# A nanobody against a DUF2283 domain-containing protein

The target was a DUF2283 domain-containing protein from Candidatus Pacearchaeota archaeon.

Target sequence: MNGPIDIHYDPEGDLLEILFKESPSDGYSEEIEPGVFIHRSEEDNEIYGIGIISFRKRPQVLKEILNRVNVDLPLDIIGR

Starting nanobody, numbered sequentially along the chain: EVQLVESGGGLVQAGGSLRLSCVASGIDSDIPVVAWYRQPPGNERDWVATIVRDPTYHADSVKGRFTVSRDNAKNTLYLQMNSLEPEDTATYYCWDDDTDIWGQGTLVTVSS

Co-folded model of the target and the binder:
């Protein structure tokens, strides 16, 4: 189940999306703070990604959400 | 200045469908991030769905039943609500993250 982290920033929409694993065929989202989202698989409710809208207004949020959701992953692309 | 006006709410029977509109003025076309929230009677406001440009995010409770979309030519955000349930009864609001502006809301009542 291990795969490379996929990071995508859409400058026109100002949306940062990070996938920790392959997107499931069926998923849903939770808004954990205004404009900050966790994406989960409907099948097992595991987190597969995050989304941050209006990223230019809240760049520090990336570190915060990675710490909150990514305790078990060895990948720390901002700190490295 | 940004203004958001919701419309399309009303009384509908369970199992029915309704389409809400949110017309925006004063929003730059480059950053049109708008979301739908709802406030059931006597409860807190809940997030429903968000659209950026192409990606759409939906809360688990409405996924598969509600679809958010946008008509850029009309600066209008839509919420298509299908298979409505009495628990969907709420005042529905649209919100612009960039300006932190809310609309005044449109009431949806789903009767059993």

Every statement about binding here rests on computed assessments of predicted structures, with neither structures nor outcomes measured.

## The CDR2 and CDR3 contacts

Trial 1 made the substitutions Y57->R, H58->Y and D98->I in the starting nanobody, the first parent sequence, and the variant was predicted to bind far worse. In the parent, binder Y57 had hydrogen-bonded to target E17 and rested against S29, F37 and H39. The backbone of binder H58 had paired with that of target S29, and binder D98 had hydrogen-bonded to target S54 and K57. The variant could not be placed reliably on the target, so its new contacts were unknown, and it was dropped.

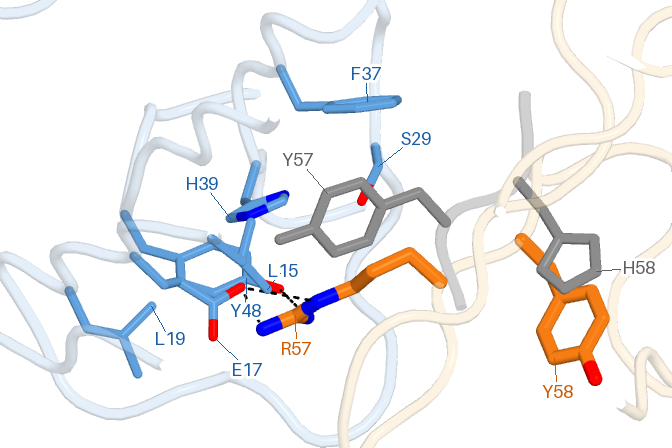
Y57->R and H58->Y, with old side chains in gray, new ones in orange, and target residues including E17, S29, F37 and H39 in blue. In every panel, a dashed line is a polar contact in that particular model; the text goes by what most predictions agree on, which may be fewer bonds.

Trial 2 combined I31->W, R53->N and D97->V, and the modelled interface deteriorated. Binder N53 hydrogen-bonded to target E12, where arginine had formed salt bridges with D10 and E12. Binder V97 stayed against target I53 but lacked the aspartate's polar links to S54 and R58, while binder position 31 had no lasting contact in either form. Some CDR2 packing against target G13, L15 and S29 also disappeared. No single loss could be identified as the cause, and the parent sequence was retained.

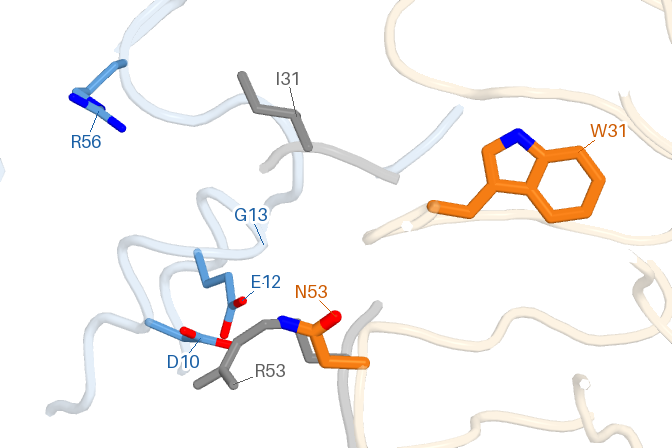
R53->N and I31->W, shown with target D10, E12, G13 and R56.

In trial 3, R53->T and Y57->G were predicted to impair binding severely. The variant had no dependable binding position and was set aside. Threonine lacks the charge that binder R53 had offered target D10 and E12, and glycine has nothing to replace the ring that had covered target F37 and H39. Exposing that aromatic surface was a plausible cost.

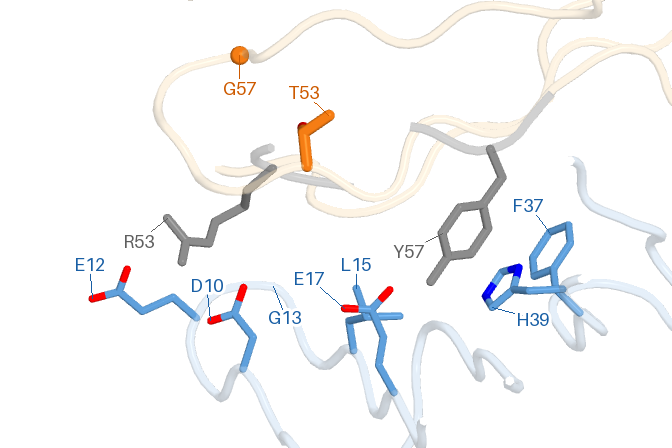
R53->T and Y57->G laid onto the parent's pose, near target D10, E12, E17, F37 and H39.

Trial 4 introduced T50->E and D98->S, with a strongly negative predicted effect. Binder T50 had sat against target F37, and binder D98 had reached target S54 and K57. The modelling gave no trustworthy arrangement for the new residues, though a glutamate buried beside a phenylalanine might lose its hydration without gaining a partner. Neither substitution was kept.

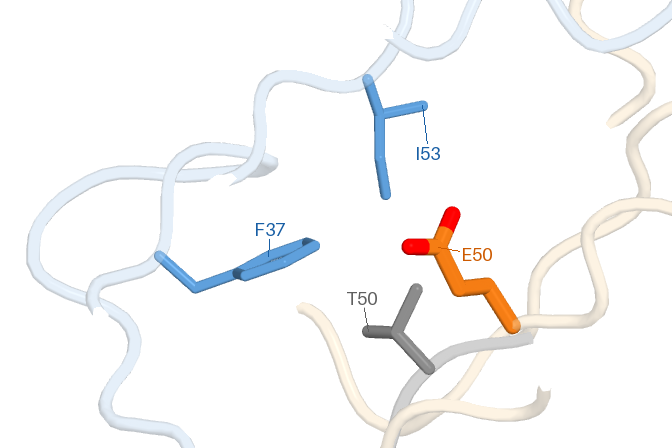
T50->E beside target F37 and I53.

## The loops around target E12 and I53

Trial 5 brought in D28->T, V33->A and D97->Y, and this design was predicted to bind better. In CDR3, binder D97 had formed a hydrogen bond to target S54 and a salt bridge to R58. The tyrosine instead hydrogen-bonded to target E31 and lay across P34, G35 and I53. Binder A33 still touched target I53, and binder position 28 stayed out of steady contact. A broad ring with a polar tip seemed suited to this nonpolar patch bordered by a glutamate, although its contribution was not isolated. All three substitutions entered the parent sequence.

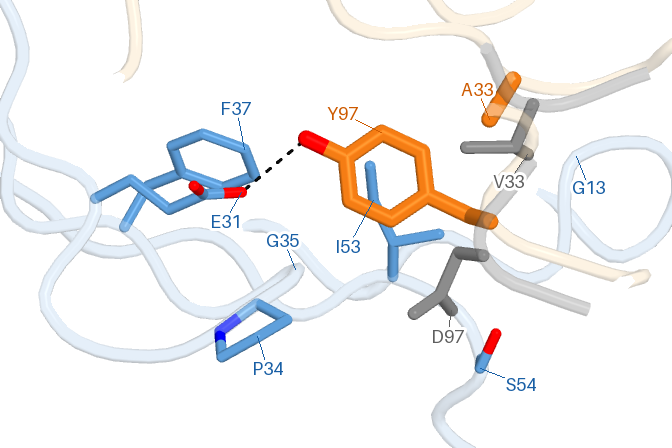
D97->Y and V33->A among target residues including E31, P34, G35, I53 and S54.

With P32->I and R53->G in trial 6, the modelled interface improved. Binder I32 settled against target E12, which proline had only grazed. Binder G53 gave up the arginine's salt bridges to target D10 and E12 and made no lasting contact of its own. Those bridges were apparently dispensable in this pairing, perhaps because ion pairs near solvent offer little net gain. Both substitutions were carried forward.

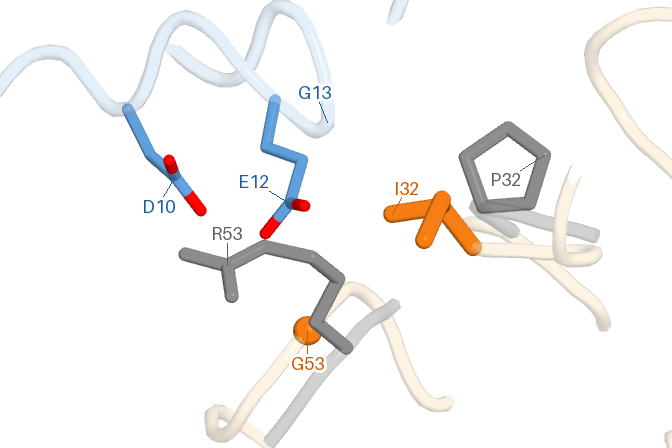
R53->G and P32->I near target D10, E12 and G13.

Trial 7 paired T50->N with D98->Q and was predicted to bind much more weakly. Binder N50 hardly reached target F37, against which threonine had rested. Binder D98, by then in a salt bridge with target K57, became a neutral residue lying against target G13. Elsewhere, binder W47 and V52 lost contact with target E30 and G13, respectively, while binder K63 gained a salt bridge to target D26. Looser packing or the missing charge could have been responsible, and the pair was discarded.

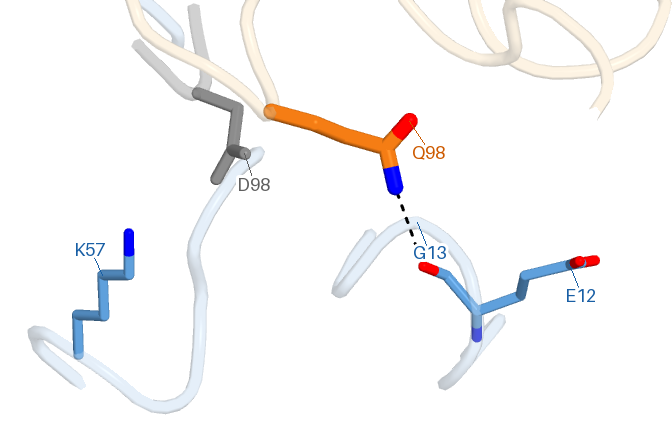
D98->Q with target E12, G13 and K57.

## CDR2 along target L15, E17 and F37

Trial 8 tested Y57->R and Y97->S, and the predicted effect was sharply negative. The substitutions removed the tyrosines that had hydrogen-bonded to target E17 and E31 while covering nearby surface. No reliable complex emerged, so the damage could not be divided between them. The parent sequence stayed as it was.

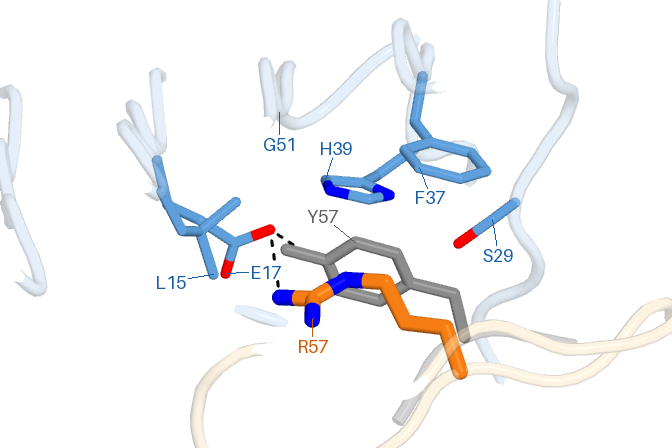
Y57->R among target residues including L15, E17, S29, F37 and H39.

The trial 9 variant, with T50->R and A59->G, was predicted to bind far worse. Binder A59 had only brushed target S29, whereas binder T50 had been seated against target F37. A long, charged arginine may have been hard to accommodate there, and glycine may have loosened the backbone, but the variant's placement was too uncertain to show either. It was not taken further.

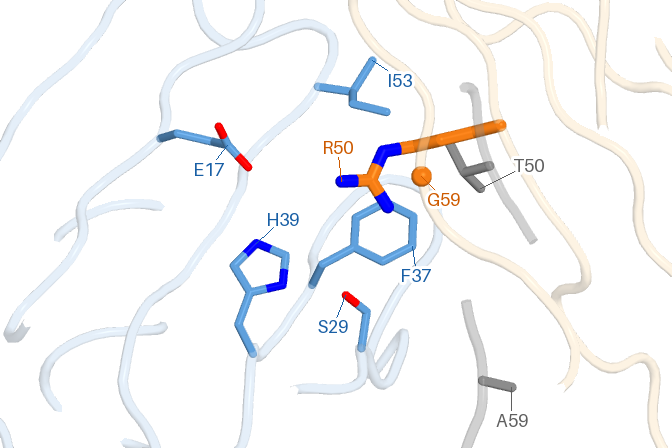
T50->R and A59->G with target E17, S29, F37, H39 and I53.

In trial 10, A33->S, V52->L and Y57->R were predicted to impair binding greatly. Binder A33 and V52 had both met target I53, with the valine also touching G13 and L15. As in the earlier trials containing Y57->R, no credible docking resulted. This recurrence suggested that arginine could not stand in for the ring, even with acidic target E17 nearby. None of the substitutions was retained.

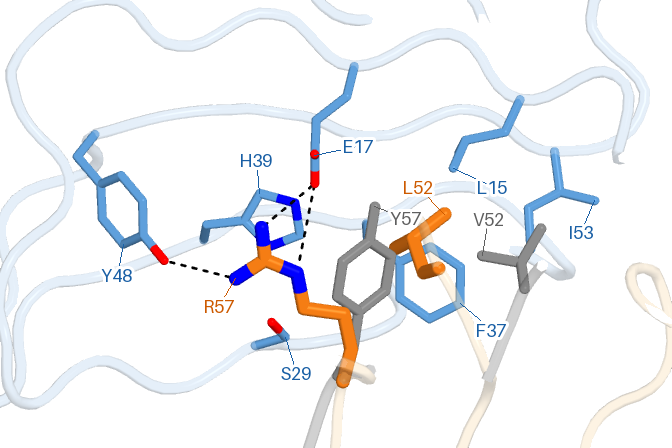
Y57->R and V52->L near target residues including L15, E17, F37, H39 and I53.

Trial 11 made P55->R and H58->Y, giving a design predicted to bind more tightly. Binder P55 had only skimmed target L15 and E17. The arginine lay along both and formed a salt bridge with E17, its hydrocarbon stem and charged tip matching a leucine next to a glutamate. Binder Y58 preserved the backbone hydrogen bond to target S29. The new contacts made R55 the likelier source of the gain, and both substitutions joined the parent sequence.

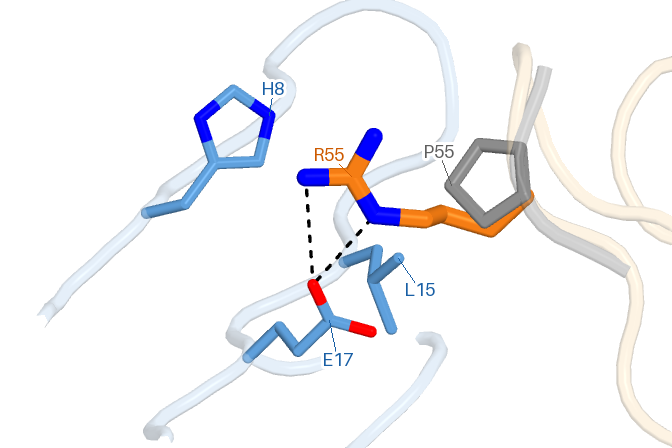
P55->R beside target H8, L15 and E17.

After T50->V and R55->L in trial 12, the modelled interface deteriorated badly. The binder's position became uncertain, leaving no new contacts to interpret. Leucine could not have preserved the salt bridge to target E17. Valine is close to threonine in size and might have suited target F37, but the loss of the hydroxyl could also have mattered. The parent sequence kept T50 and R55.

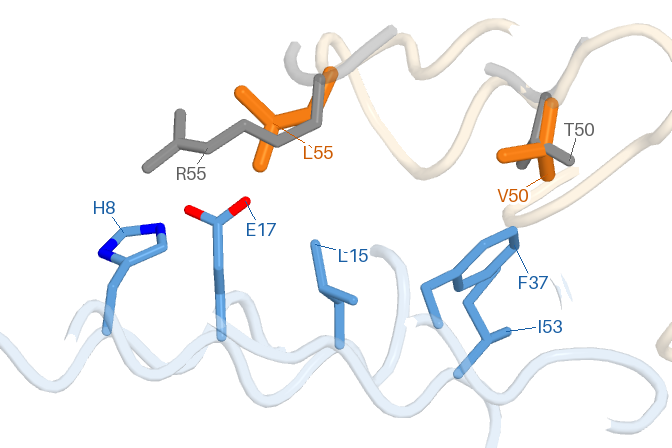
R55->L and T50->V superimposed on the parent's pose, with target H8, L15, E17, F37 and I53.

## The loop periphery and the target's acidic residues

Trial 13 combined D30->G, T56->L and D100->E, and the predicted effect was positive. None of these binder positions touched the target consistently before or after, so the contacts did not explain the result. An indirect effect on loop shape or overall charge was possible. The variant became the parent sequence.

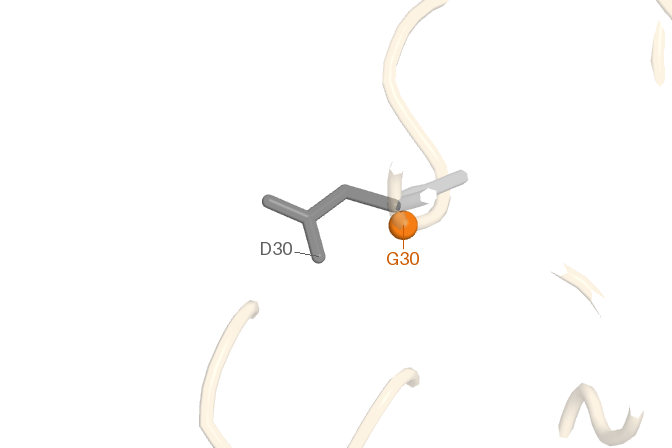
D30->G, with no target residue close enough to be drawn.

Trial 14, with R55->Y and Y97->I, was predicted to bind much worse. Binder Y55 hydrogen-bonded to target H8 and spread over D10, L15 and E17, but the salt bridge was gone. Binder I97 held on to target I53 while losing G35 and the hydrogen bond to E31. Added packing, including binder W95 against target P34, apparently could not make up for the lost polar links to the glutamates. The variant was dropped.

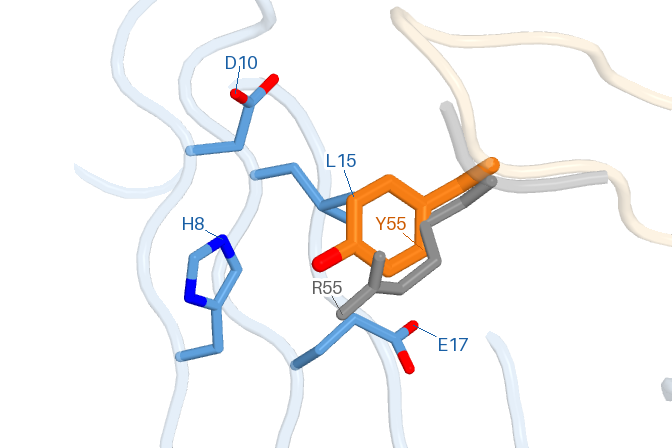
R55->Y with target H8, D10, L15 and E17.

Trial 15 changed the same positions through R55->E and Y97->H, with a large negative predicted effect. No well-defined complex was obtained. Glutamate would have put a negative charge near target E17, and the shorter histidine might not have reached target E31, though both explanations remained inferences. The parent sequence was unchanged.

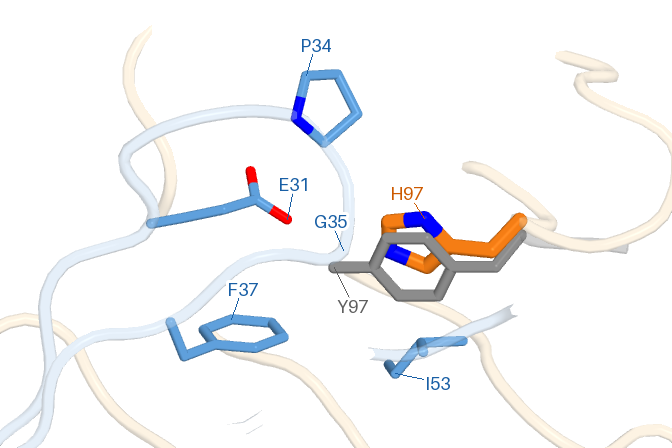
Y97->H laid onto the parent's pose, near target E31, P34, G35, F37 and I53.

In trial 16, G53->F, A59->F and E100->A were predicted to impair binding. Binder F53 leaned on target D10 and E12, where glycine had only a marginal contact with D10, and binder I32 lost its hold on target E12. Binder F59 engaged target S29 no more than alanine had, and binder position 100 remained without a steady partner. A bulky nonpolar ring may have been a poor match for this acidic patch. The substitutions were not kept.

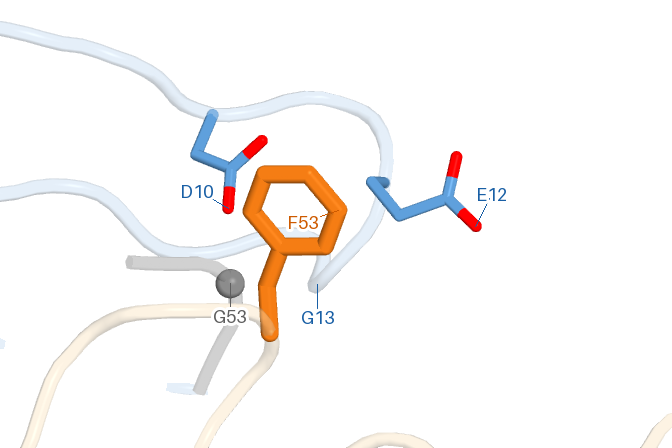
G53->F beside target D10, E12 and G13.

## The target's sheet face and S29 strand

Trial 17 introduced V52->I and Y58->F, and the design was predicted to bind more weakly. Binder I52 met target G13, L15 and I53 just as valine had, and binder F58 kept the backbone bond to target S29. However, binder R55 no longer rested on target L15. The extra methyl group may have crowded that region, although a role for the missing tyrosine hydroxyl could not be excluded. The parent sequence stood.

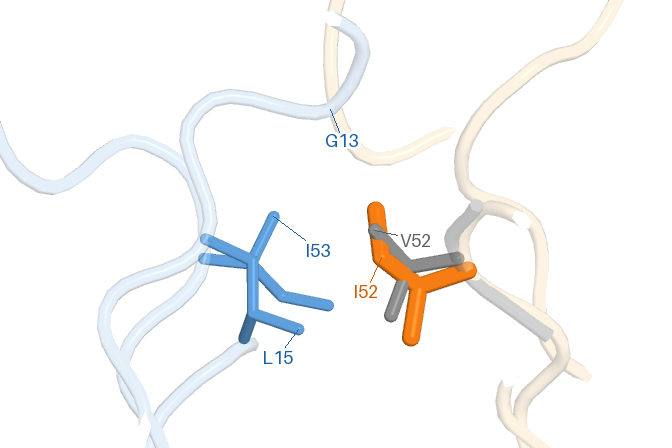
V52->I with target G13, L15 and I53.

Trial 18 applied V52->S, Y57->E and Y58->F, and the modelled interface deteriorated severely. Binder S52 hydrogen-bonded to the backbone of target G13 but left L15. Binder E57 hydrogen-bonded to target S29 and lost the tyrosine's contacts with E17, F37 and H39. The backbone pairing between binder position 58 and target S29 also vanished. Since F58 had supported that pairing in trial 17, the other substitutions probably disturbed it. This variant was discarded.

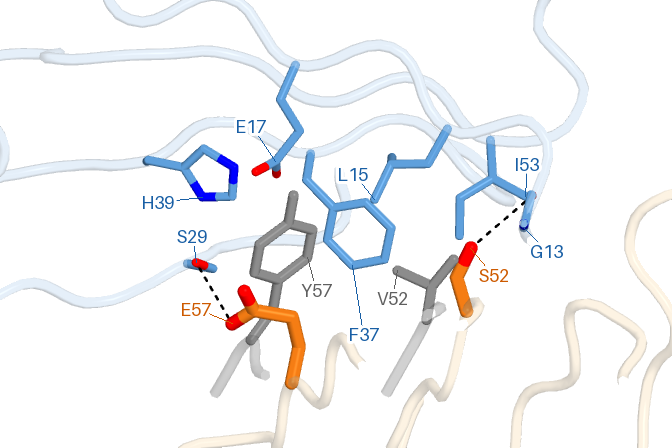
Y57->E and V52->S among target residues including G13, L15, E17, S29, F37 and H39.

The trial 19 design carried Y57->I and Y97->V and was predicted to bind far more weakly. Binder I57 retained only target F37, and binder V97 only target I53. Their hydrogen bonds to target E17 and E31 disappeared, as did the backbone link from binder Y58 to target S29. Hydrophobic character alone seemed unable to replace the pair of tyrosines, and neither substitution was adopted.

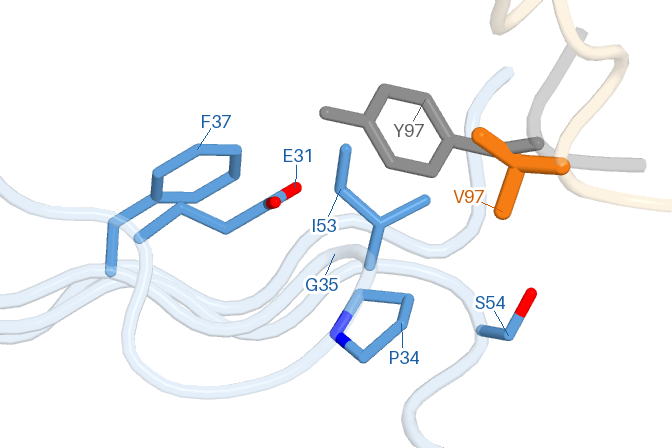
Y97->V with target E31, P34, G35, F37, I53 and S54.

## The whole interface

The best design came from trial 13 and was predicted to bind far better than the starting nanobody. It carried D28->T, D30->G, P32->I, V33->A, R53->G, P55->R, T56->L, H58->Y, D97->Y and D100->E.

Final sequence: EVQLVESGGGLVQAGGSLRLSCVASGITSGIIAVAWYRQPPGNERDWVATIVGDRLYYADSVKGRFTVSRDNAKNTLYLQMNSLEPEDTATYYCWDYDTEIWGQGTLVTVSS

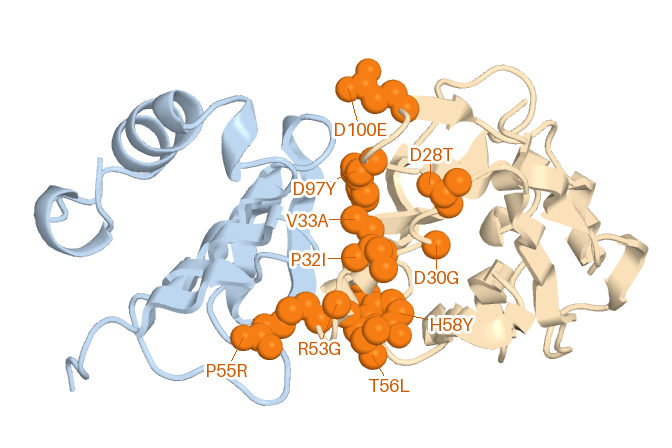
The final complex, with the target in pale blue, the binder in pale orange, and side chains that differ from the start as orange spheres.

The predictions favored side chains that both covered the target's surface and gave its glutamates a polar partner. Binder Y57 lay on target F37 and H39 while bonding to E17, binder R55 ran along target L15 to the same glutamate, and binder Y97 covered target G35 and I53 while bonding to E31. Compact residues suited binder positions 33, 50 and 52, facing the hydrophobic patch of target L15, F37 and I53. Near target E12, binder I32 together with G53 was preferred. The binder's framework residues Y37, W47, D60 and K63, never varied, and the backbone of Y58 held the target strand from G27 to E31.

The predictions disfavored every variant that replaced binder T50, V52, R55, Y57, Y97 or D98, although those substitutions always came with others. They argued for avoiding charged residues against target F37, bulk at binder positions 52 and 53, and any exchange of the polar links to target E17 and E31 for packing alone.